A tyrosine on a loop marks the site on this target, a DUF3850 domain-containing protein from Clostridioides. Beside it runs a β-strand, and nearby lies a helix bearing hydrophobic and lysine side chains. The binder is a 94-residue miniprotein. Its structures, and every verdict on whether binding rises, falls or holds, come from computation rather than measurement.

Target: MIHKLQVDSSTFKDTIKNKSIKIRENKTFLKGDFLILTDACQGYLGIEVNKEIEYVVNLEHGYVEIGIK

Starting binder: GTEFRASAEEDGVLVTFLVRPVYERDEKTGIKTIRAEIIDDNDPLGEILYTVKISLEDGKFKVEKLIKKKNLSDPKKKKIEGVINYIKSVLASN

The binder's first strand initially pairs with target G46 and E48, while its helix rests Y86 and V90 against the target's helix.

## Positions 4 and 8

Is the F4L, A8S mutant predicted to bind more strongly than the starting design? Yes, stronger. In the first strand, F4 touches target I16 and I47; leucine also reaches F12 and V49, perhaps fitting this hydrophobic patch better. S8 adds a hydrogen bond to the target's Y44 backbone. Either could help, and both carry forward.

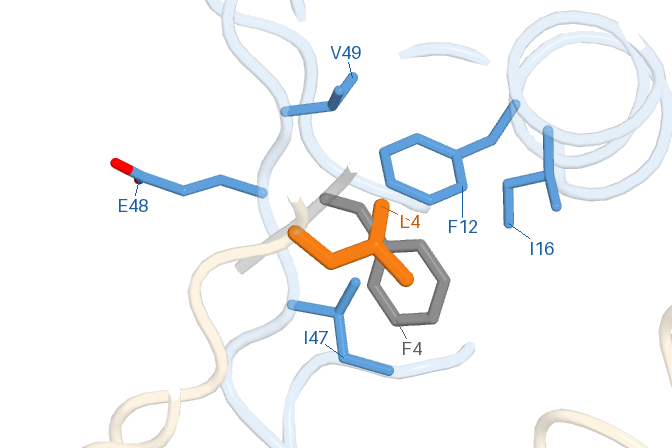
F4L by target F12, I16, I47, E48 and V49, with the old side chain gray, the new orange and the target blue. Dashes in these pictures mark polar contacts in a single prediction; some don't hold up in repeat predictions, and the text doesn't count them.

## Positions 7, 32 and 52

If we swap in S7T, K32R and V52L, does the predicted hold change? Yes, it weakens, so they are dropped. T7 keeps the backbone bond to target L45 but loses that to G46, and binder Y86 loses its hydrogen bond to target D39. R32 still puts positive charge near target K17, and position 52 makes no lasting contact.

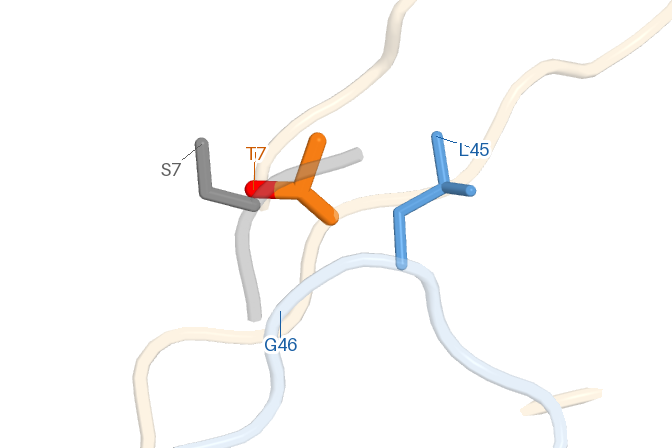
S7T beside target L45 and G46.

## Positions 7, 10 and 34

Is the S7E, E10Q, I34F mutant predicted to improve on the best design so far? No, it is a step backward. F34 gains packing against target I16, but binder P21 loses it, and L4 leaves target F12. E7 gives up the backbone bond to target L45, and Q10 has no steady partner. None is kept.

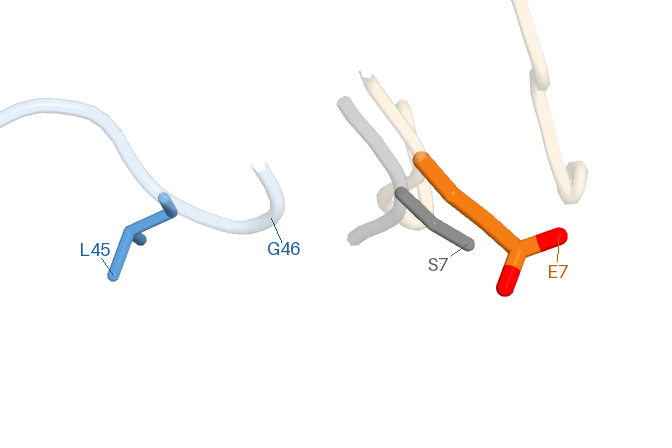
S7E beside target L45 and G46.

## Positions 34, 86 and 89

Is the I34K, Y86I, S89G mutant a stronger predicted binder? No, far weaker, with no reliable placement, and it is discarded. Isoleucine cannot make Y86's hydrogen bond to target D39. Glycine removes S89's bond to target K13 and may loosen the helix, while K34 puts charge near target I16.

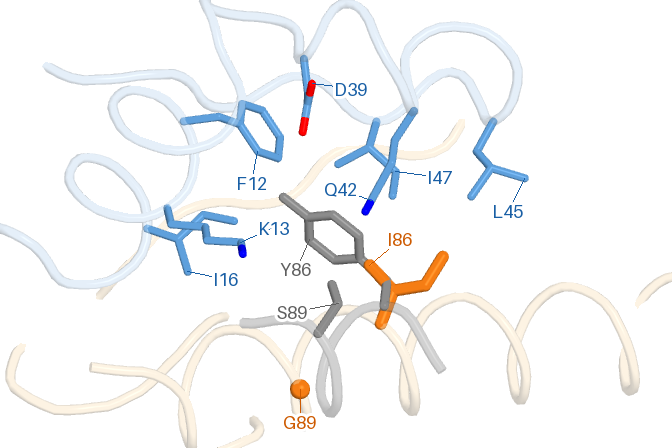
Y86I and S89G near target F12, K13, I16, D39 and I47.

## Positions 1, 7 and 79

Do G1S, S7T and K79M change the modelled hold? Yes, it improves, and all are kept. In the binder's helix, K79 hydrogen-bonds to the target's L45 backbone; methionine instead packs against that leucine, a plausible hydrophobic gain. S1 only grazes target K51, and T7 pairs with target G46 alone. S7T has now appeared in both a losing and a winning mutant, so its own effect is unclear.

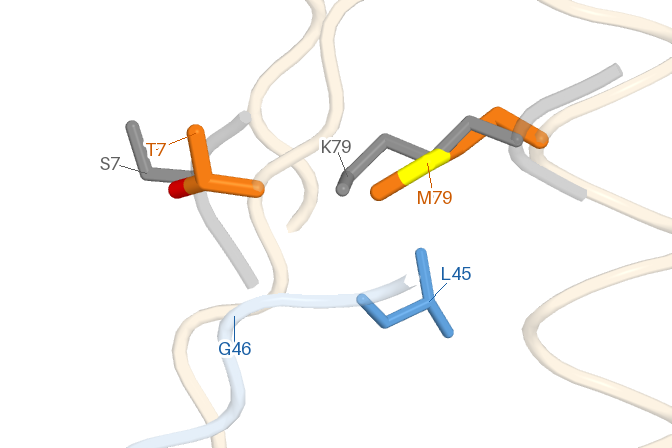
S7T and K79M with target L45 and G46.

## Positions 4, 23 and 93

Would L4R, Y23Q and S93D be a predicted improvement? No, a large step backward, without a dependable complex, so none is kept. Arginine brings charge into the hydrophobic patch that L4 fills, a likely cost. The other mutations replace Y23's ring and S93's hydroxyl, both of which engage target K17.

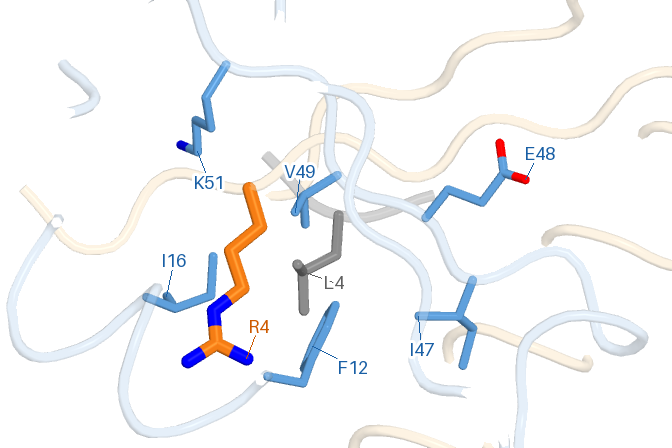
L4R among target F12, I16, I47 and V49.

## Positions 5, 7 and 85

Is the R5N, T7Q, N85M mutant expected to bind more strongly? No, much more weakly, and it is set aside. Backbone pairing with target E48 and G46 survives, and M85 brushes target Y44. R5's packing on E48 goes, as does binder V90's backbone bond to target K17, but these losses hardly explain so large a fall.

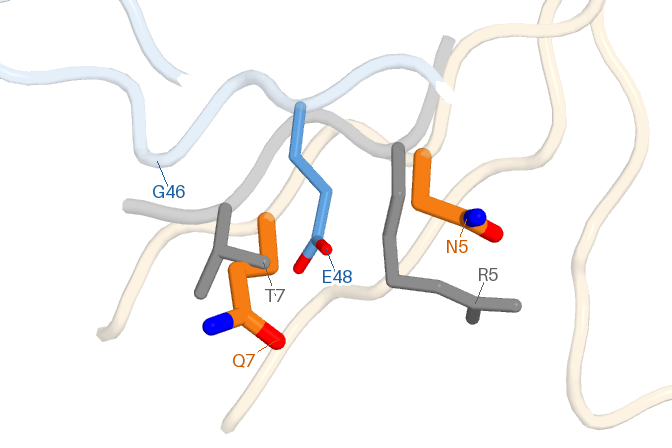
R5N and T7Q along target G46 and E48.

## Positions 6, 23 and 85

With A6L, Y23F and N85F, is the computed grip any different? Yes, it slips, and they are dropped. F23 still lies against target K17, and F85 finds no partner. L6 packs on target I47, which alanine only skims, but binder M79 leaves target L45. Extra bulk in the strand may displace the helix.

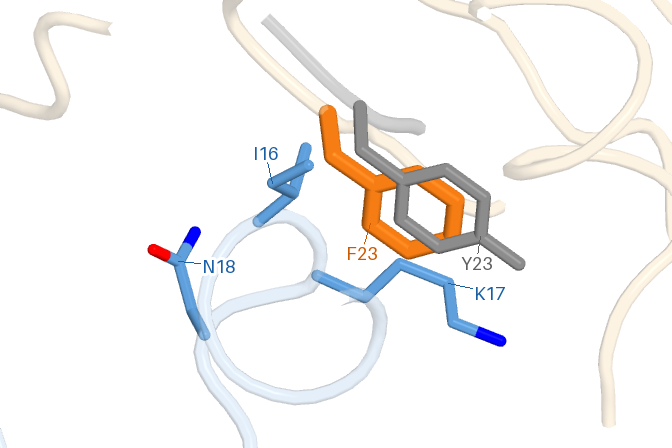
Y23F near target I16, K17 and N18.

## Positions 3, 82 and 83

Are E3S, G82I and V83Q predicted to be an advance? No, a large setback, so none stays. Position 3 remains peripheral. I82 gains packing on target Y44 and Q83 grazes it, but binder M79 loses target L45. Perhaps β-branched isoleucine or polar glutamine unsettles this stretch of helix.

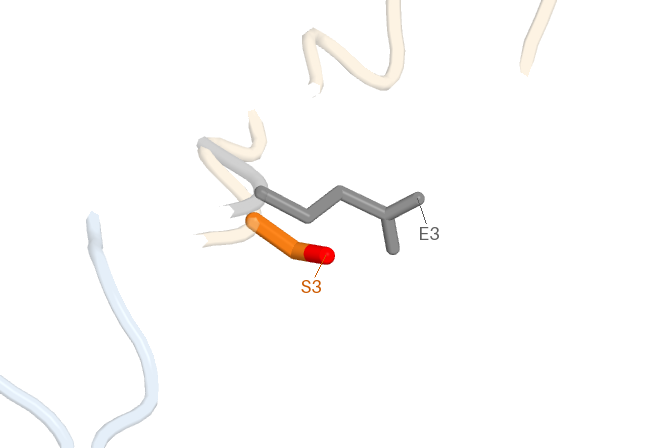
E3S, with no target residue close enough to draw.

## Positions 21 and 50

Is the P21V, Y50M mutant a stronger predicted binder? No, about equivalent, and it is not adopted. In the second strand, valine packs on target I16 as proline does, suggesting that either small hydrophobic residue serves. Position 50 has no steady target contact either way.

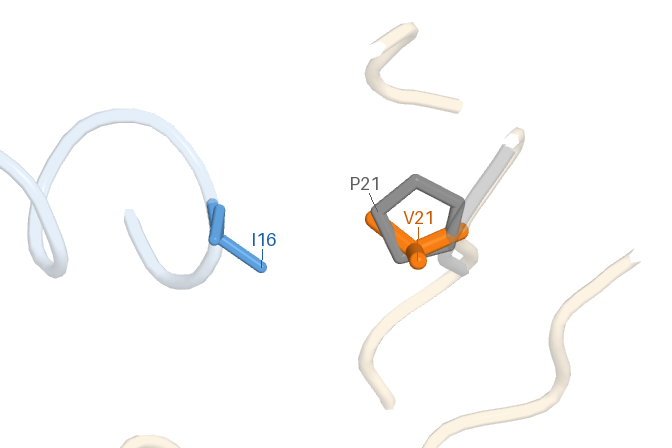
P21V against target I16.

## Positions 23, 79 and 86

If we introduce Y23W, M79I and Y86E, does the predicted hold change? Yes, it drops sharply, with no trustworthy docking, and all are rejected. Glutamate removes Y86's ring from target F12 and I47 and would put negative charge by D39. That seems the likeliest cause, though the residues facing target K17 and L45 also change shape.

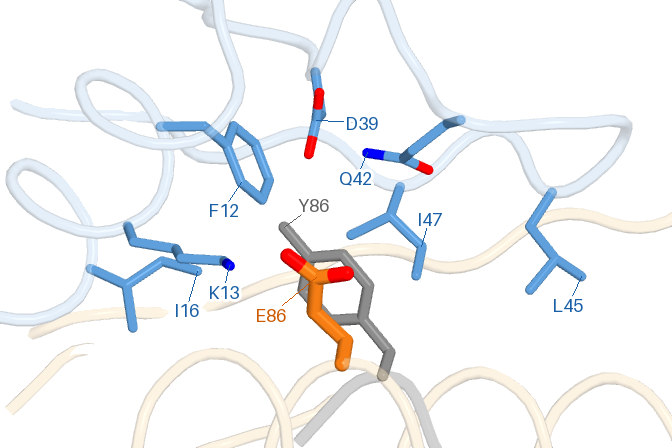
Y86E near target F12, K13, D39 and I47.

## Positions 4, 83 and 94

Does the L4N, V83Y, N94Y mutant improve predicted binding? No, it falls far behind, has no convincing bound position and is discarded. Polar asparagine probably suits L4's hydrophobic patch poorly. Y83 adds bulk near target L45, and Y94 replaces a residue whose backbone bonds to target K19.

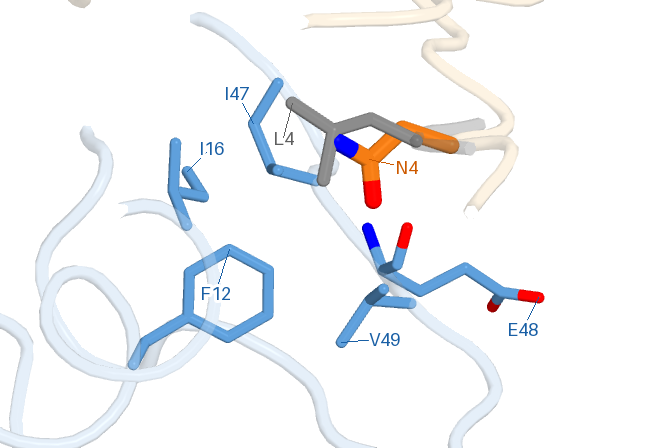
L4N, laid onto the earlier design's pose, near target F12, I16, I47 and V49.

## Positions 2, 85 and 94

Is the T2D, N85W, N94D mutant modelled as a stronger binder? No, far weaker, so it is dropped. D2 trades threonine's hydrogen bond and packing with target K51 for a salt bridge. D94 loses the backbone bond to target K19, and W85 merely skims target Q42. The contacts leave the size of the loss unexplained.

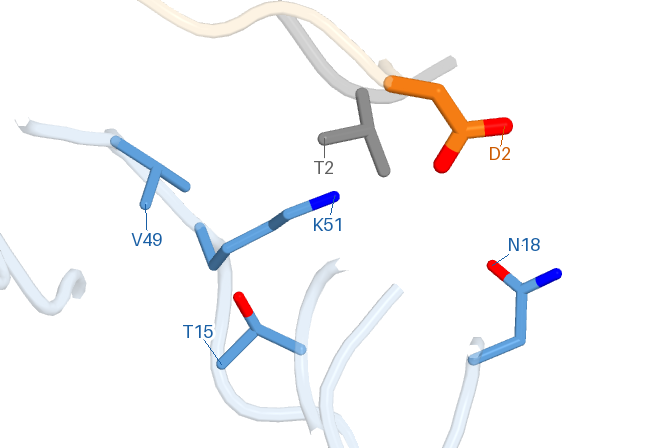
T2D near target T15, N18, V49 and K51.

## Positions 3 and 8

Do E3I and S8V alter the predicted hold? Not really, and neither is kept. Position 3 stays on the fringe. V8 exchanges serine's hydrogen bond to the target's Y44 backbone for packing on that residue, apparently an even trade.

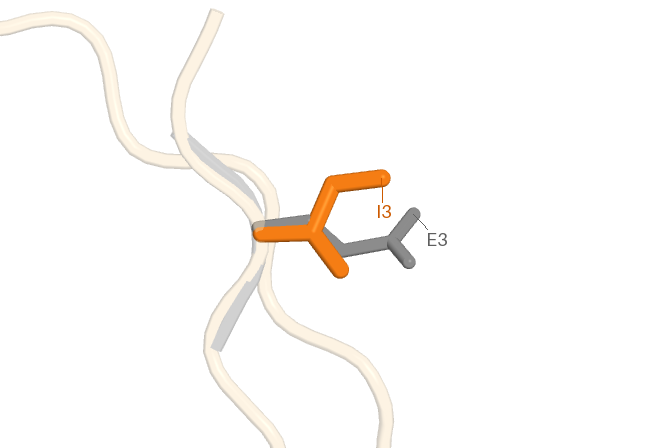
E3I, with no target residue within drawing distance.

## Positions 4 and 6

Are L4F and A6L a predicted improvement? No, a step backward, and both are dropped. Phenylalanine again misses target F12. L6 reaches target Y44 and I47, but binder M79 loses target L45, as in the earlier A6L mutant, and Y86 loses its bond to target D39. Crowding is a plausible reason.

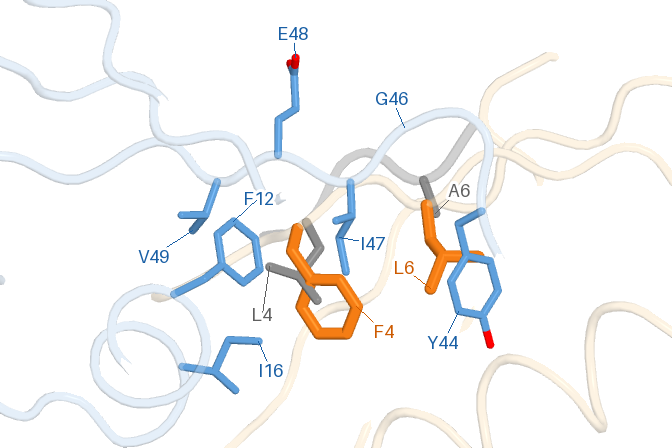
L4F and A6L near target F12, I16, Y44, I47 and V49.

## Positions 5, 9 and 82

Is the R5E, E9I, G82M mutant expected to bind more strongly than the best design so far? Yes, and all three carry forward. Where glycine hardly reaches, M82 packs on target Y44 and L45, and methionine generally favors helices. This may be the gain, since I9 makes no steady contact and E5, though still backbone-paired, puts like charge beside target E48.

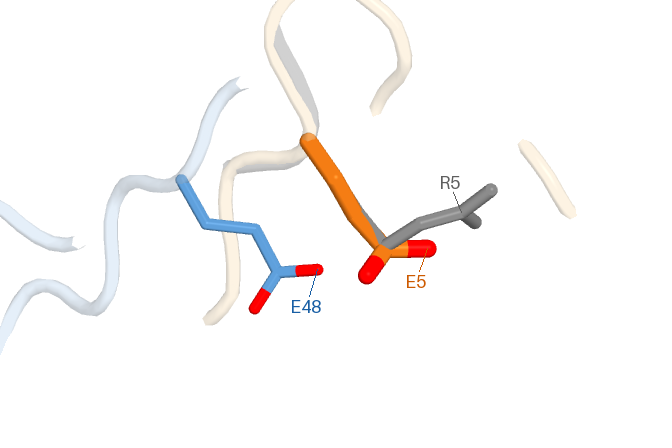
R5E beside target E48.

## Positions 5, 51 and 56

If we swap in E5R, T51K and L56F, does the modelled hold differ? Not really, so the previous design stands. R5 turns the like-charge pairing with target E48 into a salt bridge, while binder K51 and F56 make no steady target contact. Charge at position 5 therefore seems to matter little.

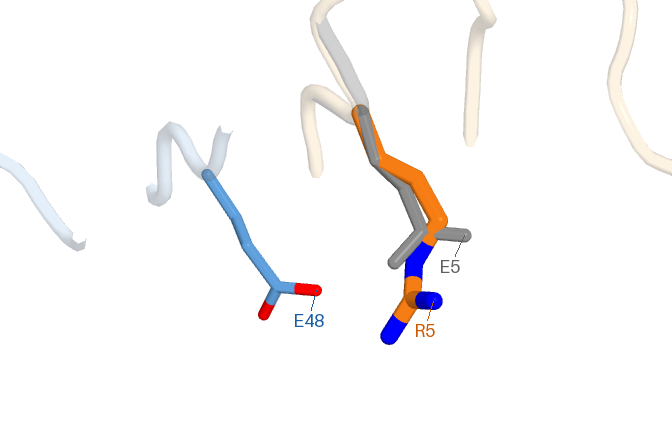
E5R beside target E48.

## What the target wants

The best design overall carries G1S, F4L, R5E, S7T, A8S, E9I, K79M and G82M. It is predicted to bind far better than the start, through a confidently modelled interface.

Final binder: STELEATSIEDGVLVTFLVRPVYERDEKTGIKTIRAEIIDDNDPLGEILYTVKISLEDGKFKVEKLIKKKNLSDPKKKMIEMVINYIKSVLASN

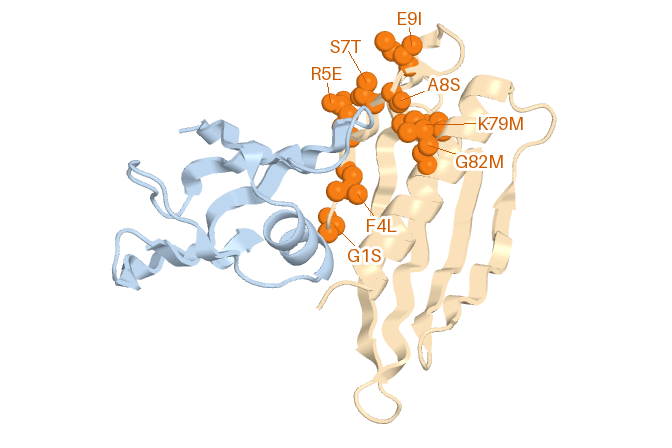
The final complex, with the target pale blue, the binder pale orange and side chains changed from the start as orange spheres.

The predictions favor a binder strand whose backbone pairs with target G46 and E48 through positions 7 and 5, with leucine at 4 filling the patch of target F12, I16, I47 and V49. In the binder's helix, they favor tyrosine at 86, packing on the same patch and bonding to target D39, and flexible methionines at 79 and 82 against the target's Y44–L45 loop. Around the target's helix, they retain a small hydrophobic residue at 21, an aromatic ring at 23, valine at 90 and serines at 89 and 93 for hydrogen bonds to target K13 and K17.

Because mutations come in groups, individual effects remain inferences. The predictions argue against polar or charged residues at binder position 4, replacing Y86, enlarging A6, and counting on a new salt bridge alone to strengthen binding.